# Designing a minibinder against a STAS/SEC14 domain-containing protein

A methionine near the start of a helix sat in the middle of the site on this STAS/SEC14 domain-containing protein, offering a flexible, nonpolar side chain to a 70-residue helical minibinder. All structures described here were computed, and every statement about binding comes from a prediction for the interface, not a measurement.

Target sequence: MFNVTVDIERGCFESTIFGFWTLETISDFHRAVTEAGRRIQATGRAPISLCDYTGAMTQSQEVIAALTKMMENPIVRSRRVAMYTGDVMPRMQAVRATRNRPEFRFFTDKDEARAWLFAEEGDVSPQPVAA

Starting binder: MDQEKISKIANKLAKELLKIYFELKKSGKFSDEELREIAKSAFRVIGIVRGKDEEFKKQFEDFDYYVKNQ

Predicted starting complex, target first:
């Protein structure tokens, strides 16, 4: 399951990911985040995104392989993606799946994730020390 | 049911191994290769016991990537 919401005013979309995914879930999620990114691009801005991954379970290898492929082939690329995680194994899966996307950063604290994500360019951003 | 149970086992294994991995690394008594073999063996044994060899082998690869990139 997932949910995607768009904050046009802030140029950000937020994803919540939970439970076990299927190949259909991955396809639907890719469409949803692409649509969200395009809405933000239409305002003349590069998107940023916040991902709540705290509810994600350890996914099957079939699902992780498909997720990895999706991550390597973005239709709309955010300039920053902050993910915050709960359980260790889902975090490890996500870190490896996004390994080729340097705009991703992982956190265990939502407030640290948001602080990094919304930091202005040229400002010194706090680096997550606990992450 | 099996998927949820396997997910919980994998998470518990990864969590406990991560703690042990860094404790042993900090001790200075184990090489990175030895630590890698310990983690690999732990995932493999659990995978065999649960009849999920390929899943736990891939989860070890996720763990291995994670600790190498800390």
């Amino acid at each position: 399951m997932f949910n995607v919401t768009v904050d046009i005013e802030r140029g950000c979309f937020e994803s919540t990911i939970f439970g076990f995914w299927t190949l259909e879930t991955i396809s639907d999620f890719h469409r949803a985040v692409t649509e969200a990114g395009r809405r933000i691009q239409a305002t003349g801005r590069a998107p940023i995104s916040l991902c709540d991954y705290t509810g994600a379970m350890t996914q099957s290898q079939e699902v992780i392989a498909a997720l990895t492929k999706m991550m390597e082939n973005p239709i709309v690329r955010s300039r920053r993606v902050a993910m915050y995680t709960g359980d260790v194994m889902p975090r490890m899966q996500a870190v490896r799946a996004t390994r080729n996307r340097p705009e991703f950063r992982f956190f265990t604290d939502k407030d640290e994730a948001r602080a990094w994500l919304f930091a202005e360019e040229g400002d010194v951003s706090p680096q997550p020390v606990a992450a | 049911m099996d998927q949820e149970k396997i997910s919980k086992i994998a998470n518990k294994l990864a969590k406990e191994l991560l703690k042990i991995y860094f404790e042993l690394k900090k001790s200075g008594k184990f090489s990175d290769e030895e630590l890698r073999e310990i983690a690999k063996s732990a995932f493999r044994v659990i995978g065999i016991v649960r009849g999920k060899d390929e899943e736990f082998k891939k989860q070890f690869e996720d763990f291995d990537y994670y600790v190498k990139n800390q």

That methionine, target M89, shared its helix with nonpolar V88, M92 and V95 and positively charged R91 and R96. Binder helix 1 ran from the target loops carrying F20 and T58 to the start of this helix, while binder helix 3 lay along it and also reached target Q61. Each variant was made from the best design so far, called the parent sequence, and compared with it.

## The edges of the interface

The first variant changed E to K at position 61 and Y to A at position 66, and predicted binding was much weaker. On binder helix 3, E61 had formed a salt bridge with target R96, and Y66 had hydrogen-bonded to target R91 while covering M92 and V95. The variant could not be placed reliably. Charge repulsion and loss of the aromatic ring were both plausible causes.

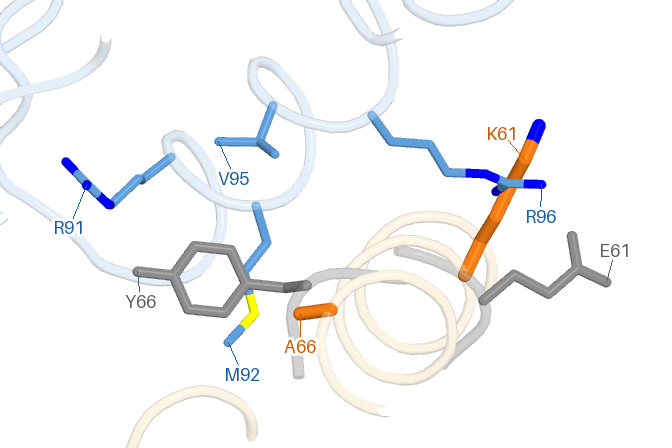
E to K at position 61 and Y to A at position 66 are overlaid on the parent pose, with old side chains gray, new ones orange, and target R91, M92, V95 and R96 blue. Only one of the repeated predictions is pictured each time, with dashes for its possible hydrogen bonds; the text counts only contacts that most of the models share.

Changing Q to W at position 3 and E to S at position 55 gave a far poorer predicted binder. Binder Q3 had rested against target F20, and binder E55 had hydrogen-bonded to the backbone of target Q61. No dependable arrangement emerged; serine may have been too short for that bond, or tryptophan too bulky beside F20.

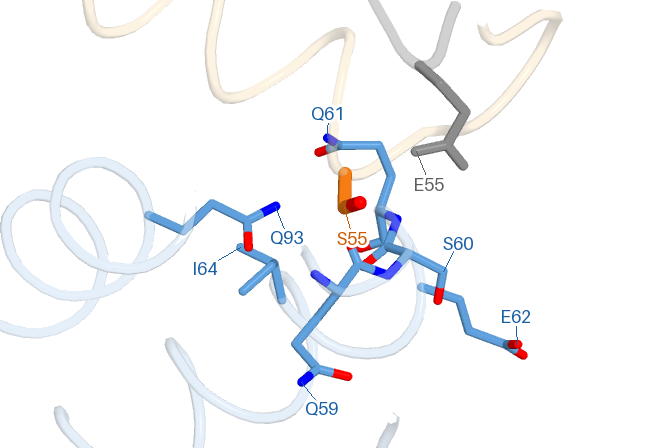
E to S at position 55 is overlaid on the parent pose near target Q59, S60 and Q61.

With K to E at position 15 and Q to N at position 59, predicted binding was stronger. The new side chains kept their respective contacts with target V88 and M89, and the shorter amide of N59 added a hydrogen bond to target Q61. Elsewhere, binder K8 reached target M57, while binder K58 came near the like charge of target R96. Neither change could be credited alone, and both entered the parent sequence.

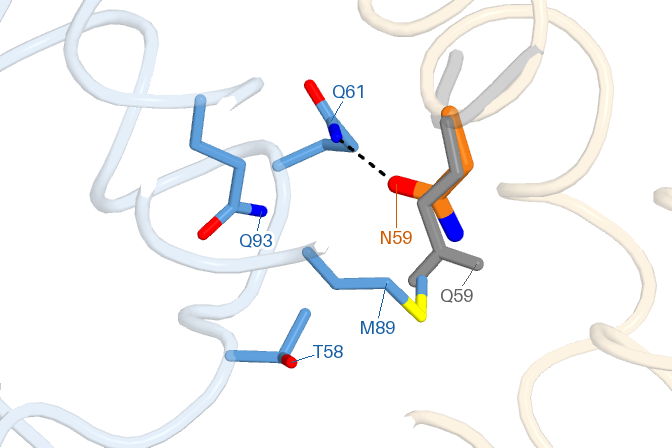
Q to N at position 59 is shown with target T58, Q61, M89 and Q93.

## The start of the target helix and its surroundings

The combination of N to E at position 11 and N to Q at position 69 was computed to be highly unfavorable. Binder N11 had hydrogen-bonded to the backbone of target V88 and M89, where the first helical turn leaves polar groups exposed. Glutamate kept those bonds but put a negative charge beside target D87, a likely penalty. Position 69 had no lasting target contact in either form.

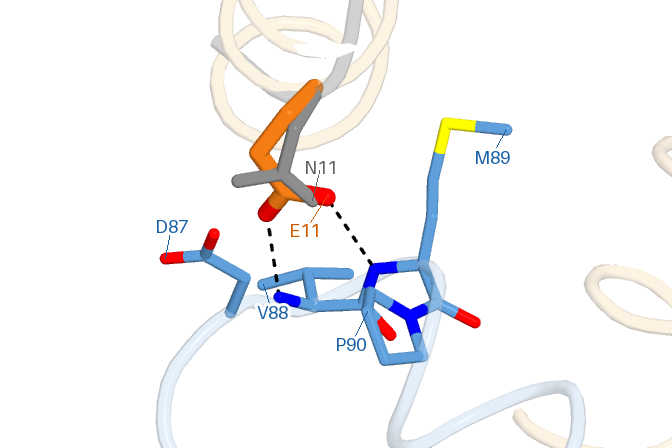
N to E at position 11 is shown beside target D87, V88, M89 and P90.

For E to T at position 16 and R to S at position 44, the predicted effect was strongly negative. Neither position, on binder helices 1 and 2 respectively, engaged the target steadily before or after, and binder K58 moved away from target R96. These contacts did not explain the result.

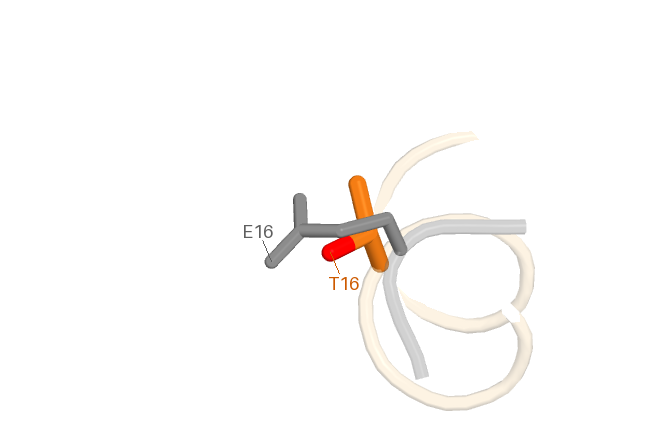
E to T at position 16 is shown, with no target residue near enough to draw.

Changing R to L at position 50 and N to L at position 59 left predicted binding essentially unchanged, and the parent sequence was retained. Binder L59 lay against target T58 and M89 without the hydrogen bond to Q61, and position 50 lost its faint target contact. Binder S7 gained hydrogen bonding to target T58, while binder K8 lost a salt bridge to target D87. Gains and losses may have cancelled.

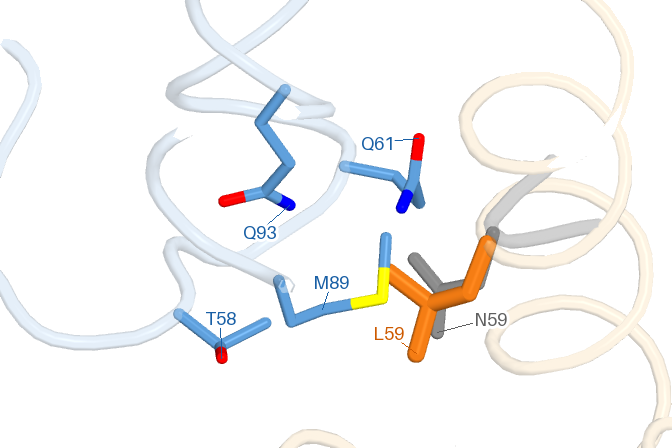
N to L at position 59 is shown among target T58, Q61, M89 and Q93.

## Along the target helix

A variant with E to Q at position 55 and D to Y at position 62 was expected to be a much weaker binder. Binder E55 had met target S60 and Q61. Binder D62 had sat against target M92 and Q93, hydrogen-bonding to Q61 and pairing with R96. The variant's placement was uncertain, but a large neutral ring probably suited this close, partly charged spot poorly.

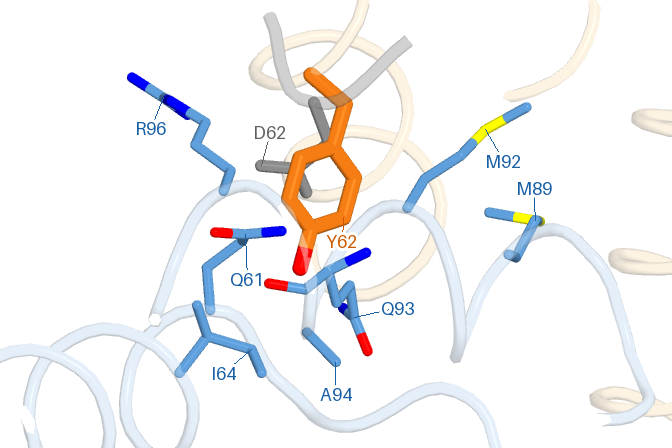
D to Y at position 62 is overlaid on the parent pose near target Q61, M92, Q93 and R96.

Predicted binding was far weaker with N to L at position 11 and E to I at position 15. Both binder positions had faced the region around target V88, and the variant had no trustworthy docked structure. Leucine's side chain cannot hydrogen-bond, so it may have left the target backbone at V88 and M89 without a partner.

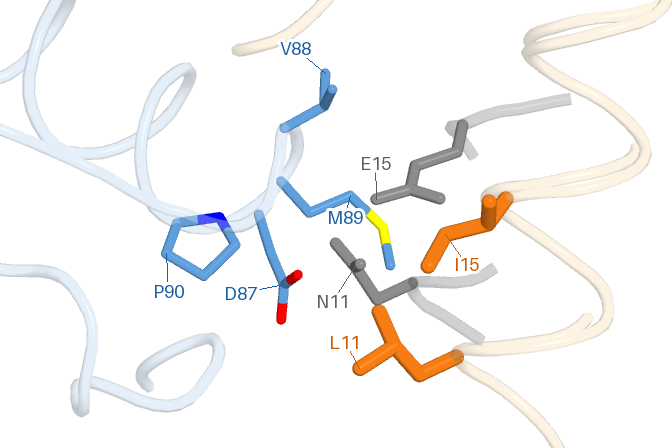
N to L at position 11 and E to I at position 15 are shown with target D87, V88 and M89.

The next pair, F to I at position 63 and Y to M at position 66, had a large negative predicted effect. Both binder rings had leaned on target M92, and Y66 had also engaged target R91 and V95. The complex could not be modelled with confidence. Nonpolar character alone may not have replaced the rings' broad surfaces or the tyrosine hydroxyl.

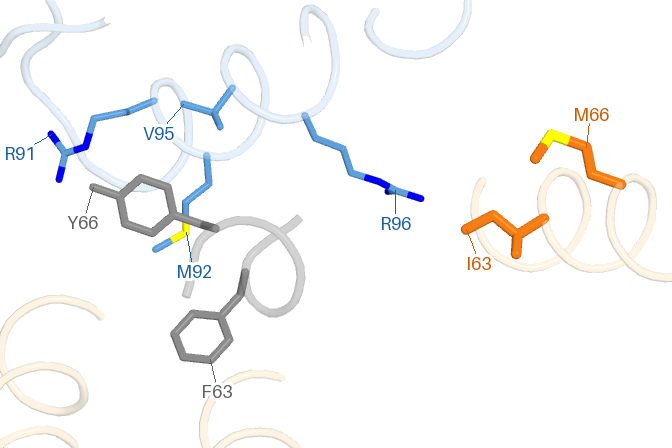
F to I at position 63 and Y to M at position 66 are overlaid on the parent pose by target R91, M92 and V95.

Changing D to P at position 53 and K to S at position 58 gave a better predicted binder. Binder K58 had held a positive charge near target R96. Serine kept the contact with target Q61, and a backbone hydrogen bond to R96 appeared, although binder N59 lost its bond to Q61. Relief of repulsion was a plausible cause, but P53, with no steady target contact, might have helped by stiffening helix 3. Both changes joined the parent sequence.

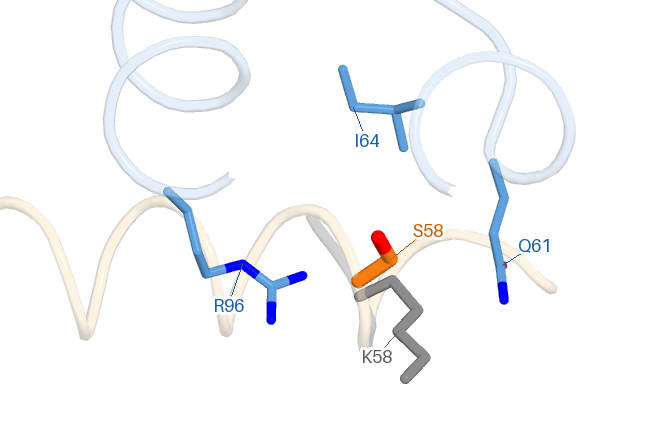
K to S at position 58 is shown with target Q61, I64 and R96.

With L to Y at position 18 and Y to Q at position 66, predicted binding was weaker. Binder L18 had touched target M92, whereas tyrosine there found no stable partner. Binder Q66 still reached M92 but gave up target R91 and V95, suggesting that thinner coverage of this patch was costly.

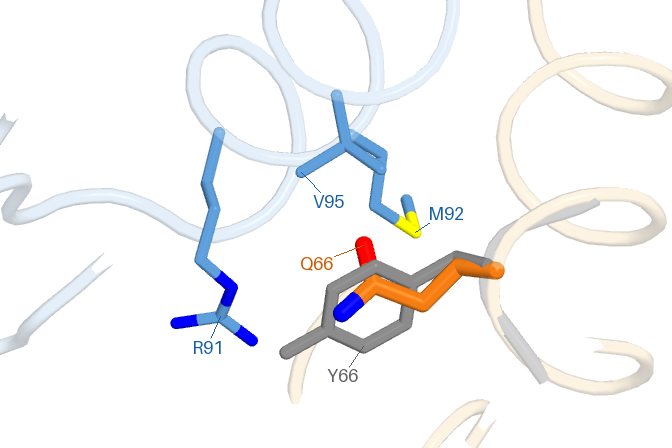
Y to Q at position 66 is shown beside target R91, M92 and V95.

## Between the target helix and the neighboring loops

The predicted effect of N to Q at position 11 and R to P at position 50 was sharply negative. Binder Q11 hydrogen-bonded to target T58 and the M89 backbone, but no longer to V88. Binder P50 met T58, while binder I46 and N59 lost contact with M89. The longer amide may have fitted poorly, or proline may have distorted helix 2.

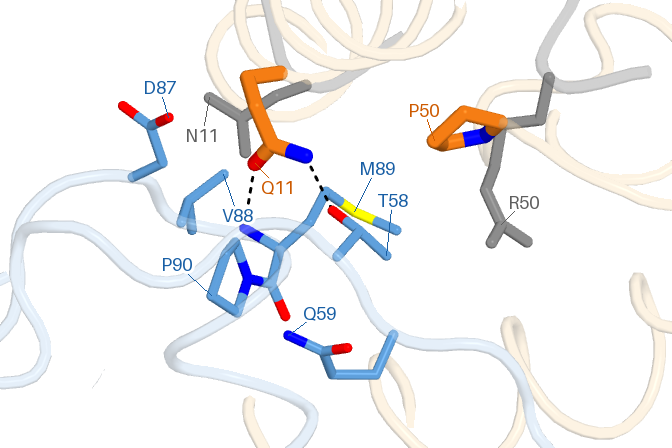
N to Q at position 11 and R to P at position 50 are shown with target T58, D87, V88 and M89.

A variant with N to S at position 11 and E to D at position 15 was expected to bind about as well as the parent sequence, and was not carried forward. Binder S11 preserved the hydrogen bonds to the target backbone at V88 and M89, and binder D15 stayed against V88. A small hydroxyl side chain could apparently stand in for the amide.

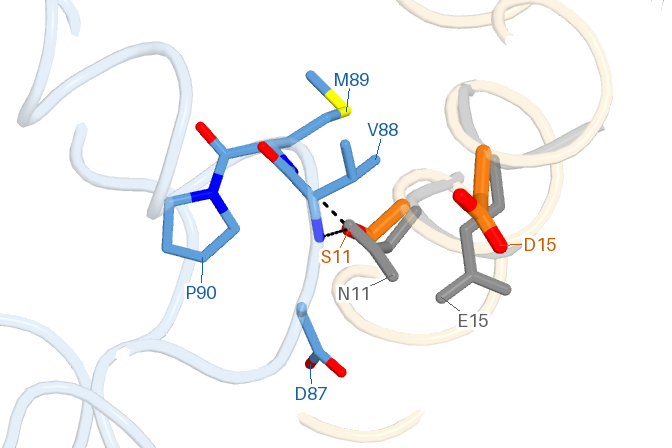
N to S at position 11 and E to D at position 15 are shown near target D87, V88 and M89.

Pairing N to L at position 11 with S to Y at position 58 was computed to be very unfavorable. Binder L11 moved over to target F20 and T58, and binder E15 took up the backbone bonds to target V88 and M89, suggesting that helix 1 had slid along the site. Binder Y58 still touched target Q61, but the backbone bond to target R96 was gone.

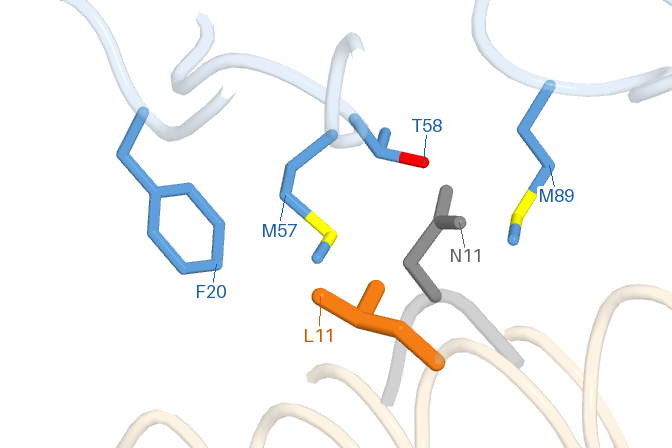
N to L at position 11 is shown near target F20, M57, T58 and M89, with the old binder overlaid on the new pose.

Changing R to S at position 50 and K to T at position 52 produced a poorer predicted binder. Binder R50 had only grazed target T58, Q59 and M89, and the binder's loop residue K52 had brushed target S60. Neither shorter replacement kept a steady contact, and binder I46 separated from M89, so these marginal residues may have helped seat helix 2.

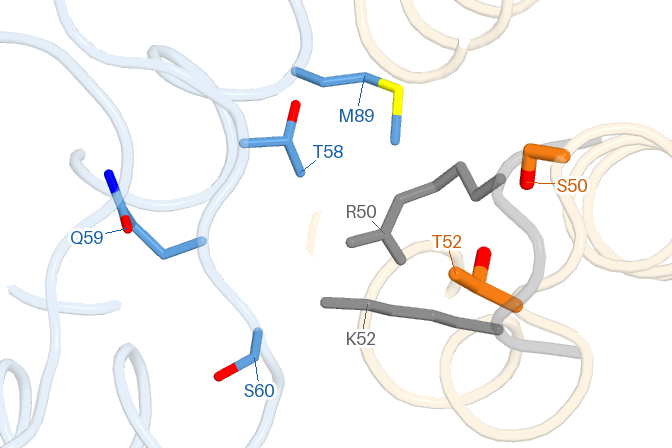
R to S at position 50 and K to T at position 52 are shown with target T58, Q59, S60 and M89.

## Around the target's methionines

Predicted binding was weaker after R to N at position 50 and D to V at position 62. Binder V62 nestled against target M89, M92, Q93 and R96 but could not form aspartate's salt bridge to R96. Binder N50 had no persistent contact, and binder K8 lost its pairing with target D87. Added nonpolar contact apparently did not make up for these losses.

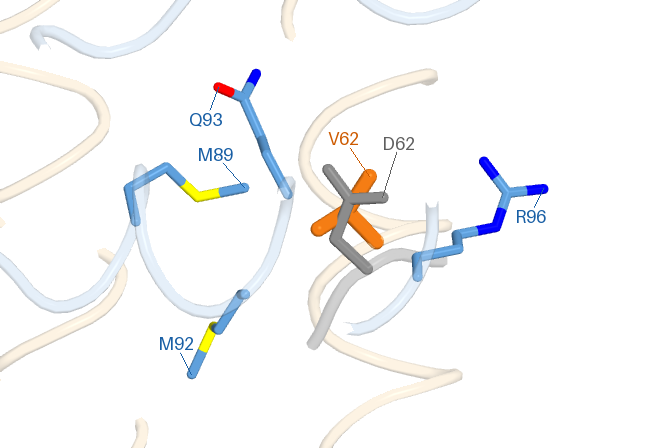
D to V at position 62 is shown among target M89, M92, Q93 and R96.

The variant carrying S to L at position 7 and F to L at position 43 was computed to be unfavorable. Binder L7 kept the contact with target F20 and reached M57, which binder K8 ceased to touch. Position 43 lost its slight contact with target M89, and binder N59 left M89 as binder R50 settled against it. The changes seemed to reshuffle contacts more than extend them.

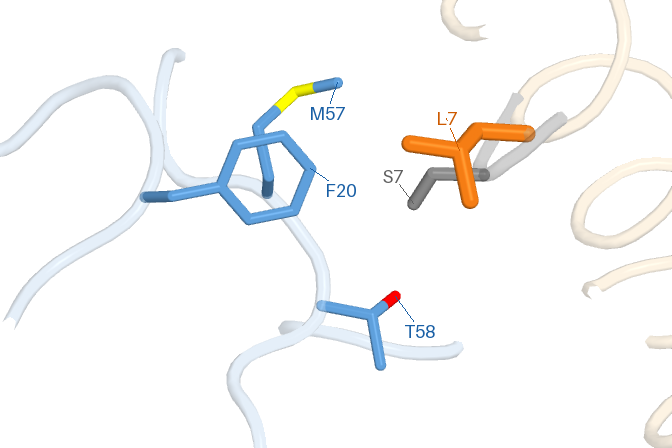
S to L at position 7 is shown beside target F20, M57 and T58.

For F to G at position 43 and D to T at position 62, the predicted effect was negative. Binder T62 remained against target M92 and Q93 without the salt bridge to R96, again pointing to the value of an acid there. Glycine removed the binder ring near target M89 and may also have loosened helix 2.

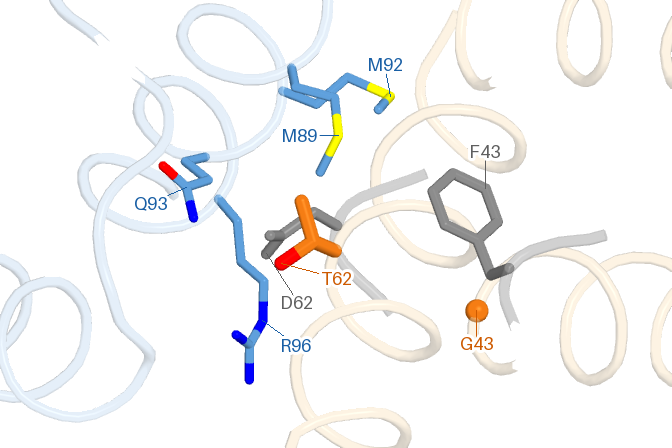
F to G at position 43 and D to T at position 62 are shown with target M89, M92, Q93 and R96.

With Q to M at position 3 and A to M at position 14, the design was expected to be a far weaker binder. Position 3 stayed on target F20, while binder M14 spread from target M89 onto V88 and M92, and binder N59 lost M89. The contacts gave no clear explanation, though methionine may have crowded a space suited to alanine.

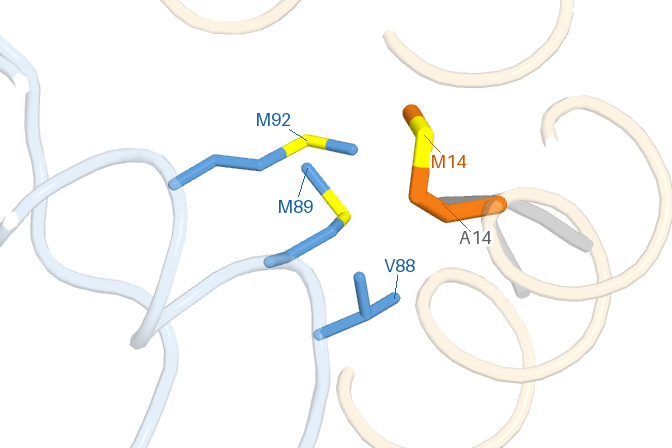
A to M at position 14 is shown with target V88, M89 and M92.

## The interface as a whole

The best design combined K to E at position 15, D to P at position 53, K to S at position 58 and Q to N at position 59. It was a far better predicted binder than the starting design, with a confidently modelled interface.

Final binder: MDQEKISKIANKLAEELLKIYFELKKSGKFSDEELREIAKSAFRVIGIVRGKPEEFKSNFEDFDYYVKNQ

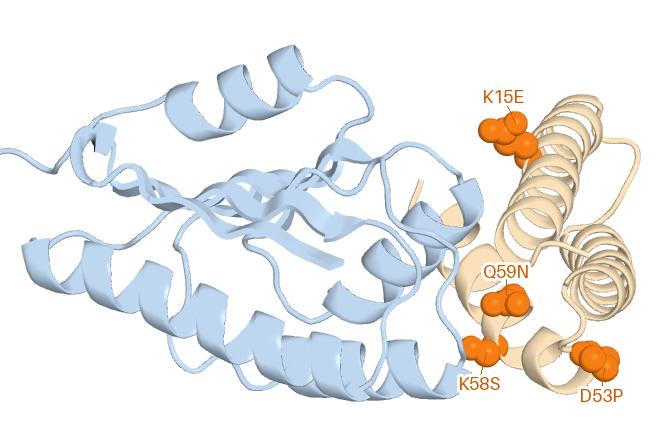
The whole final complex is shown with the target pale blue, the binder pale orange and the side chains that differ from the start as orange spheres.

Because changes always came in pairs, preferences at single positions remained inferences. On binder helix 1, the predictions favored a short hydrogen-bonding side chain, asparagine or serine, at position 11, facing the target backbone at V88 and M89. They also favored keeping small A14 against target M89 and aliphatic L18 against target M92.

On binder helix 3, they favored aromatic F63 and Y66 over target M92, with the tyrosine also bonding to R91. Target R96 was best matched by acidic binder residues at positions 61 and 62 and a small, neutral one at position 58, while binder E55 held the backbone of target Q61.

The predictions argued against long or nonpolar side chains at position 11, positive charge near target R96, and removal of the acid at position 62 or the ring at position 66. They also gave reason for caution with extra bulk at positions 3, 7 and 14, and with small residues or proline in helix 2, even where it hardly met the target.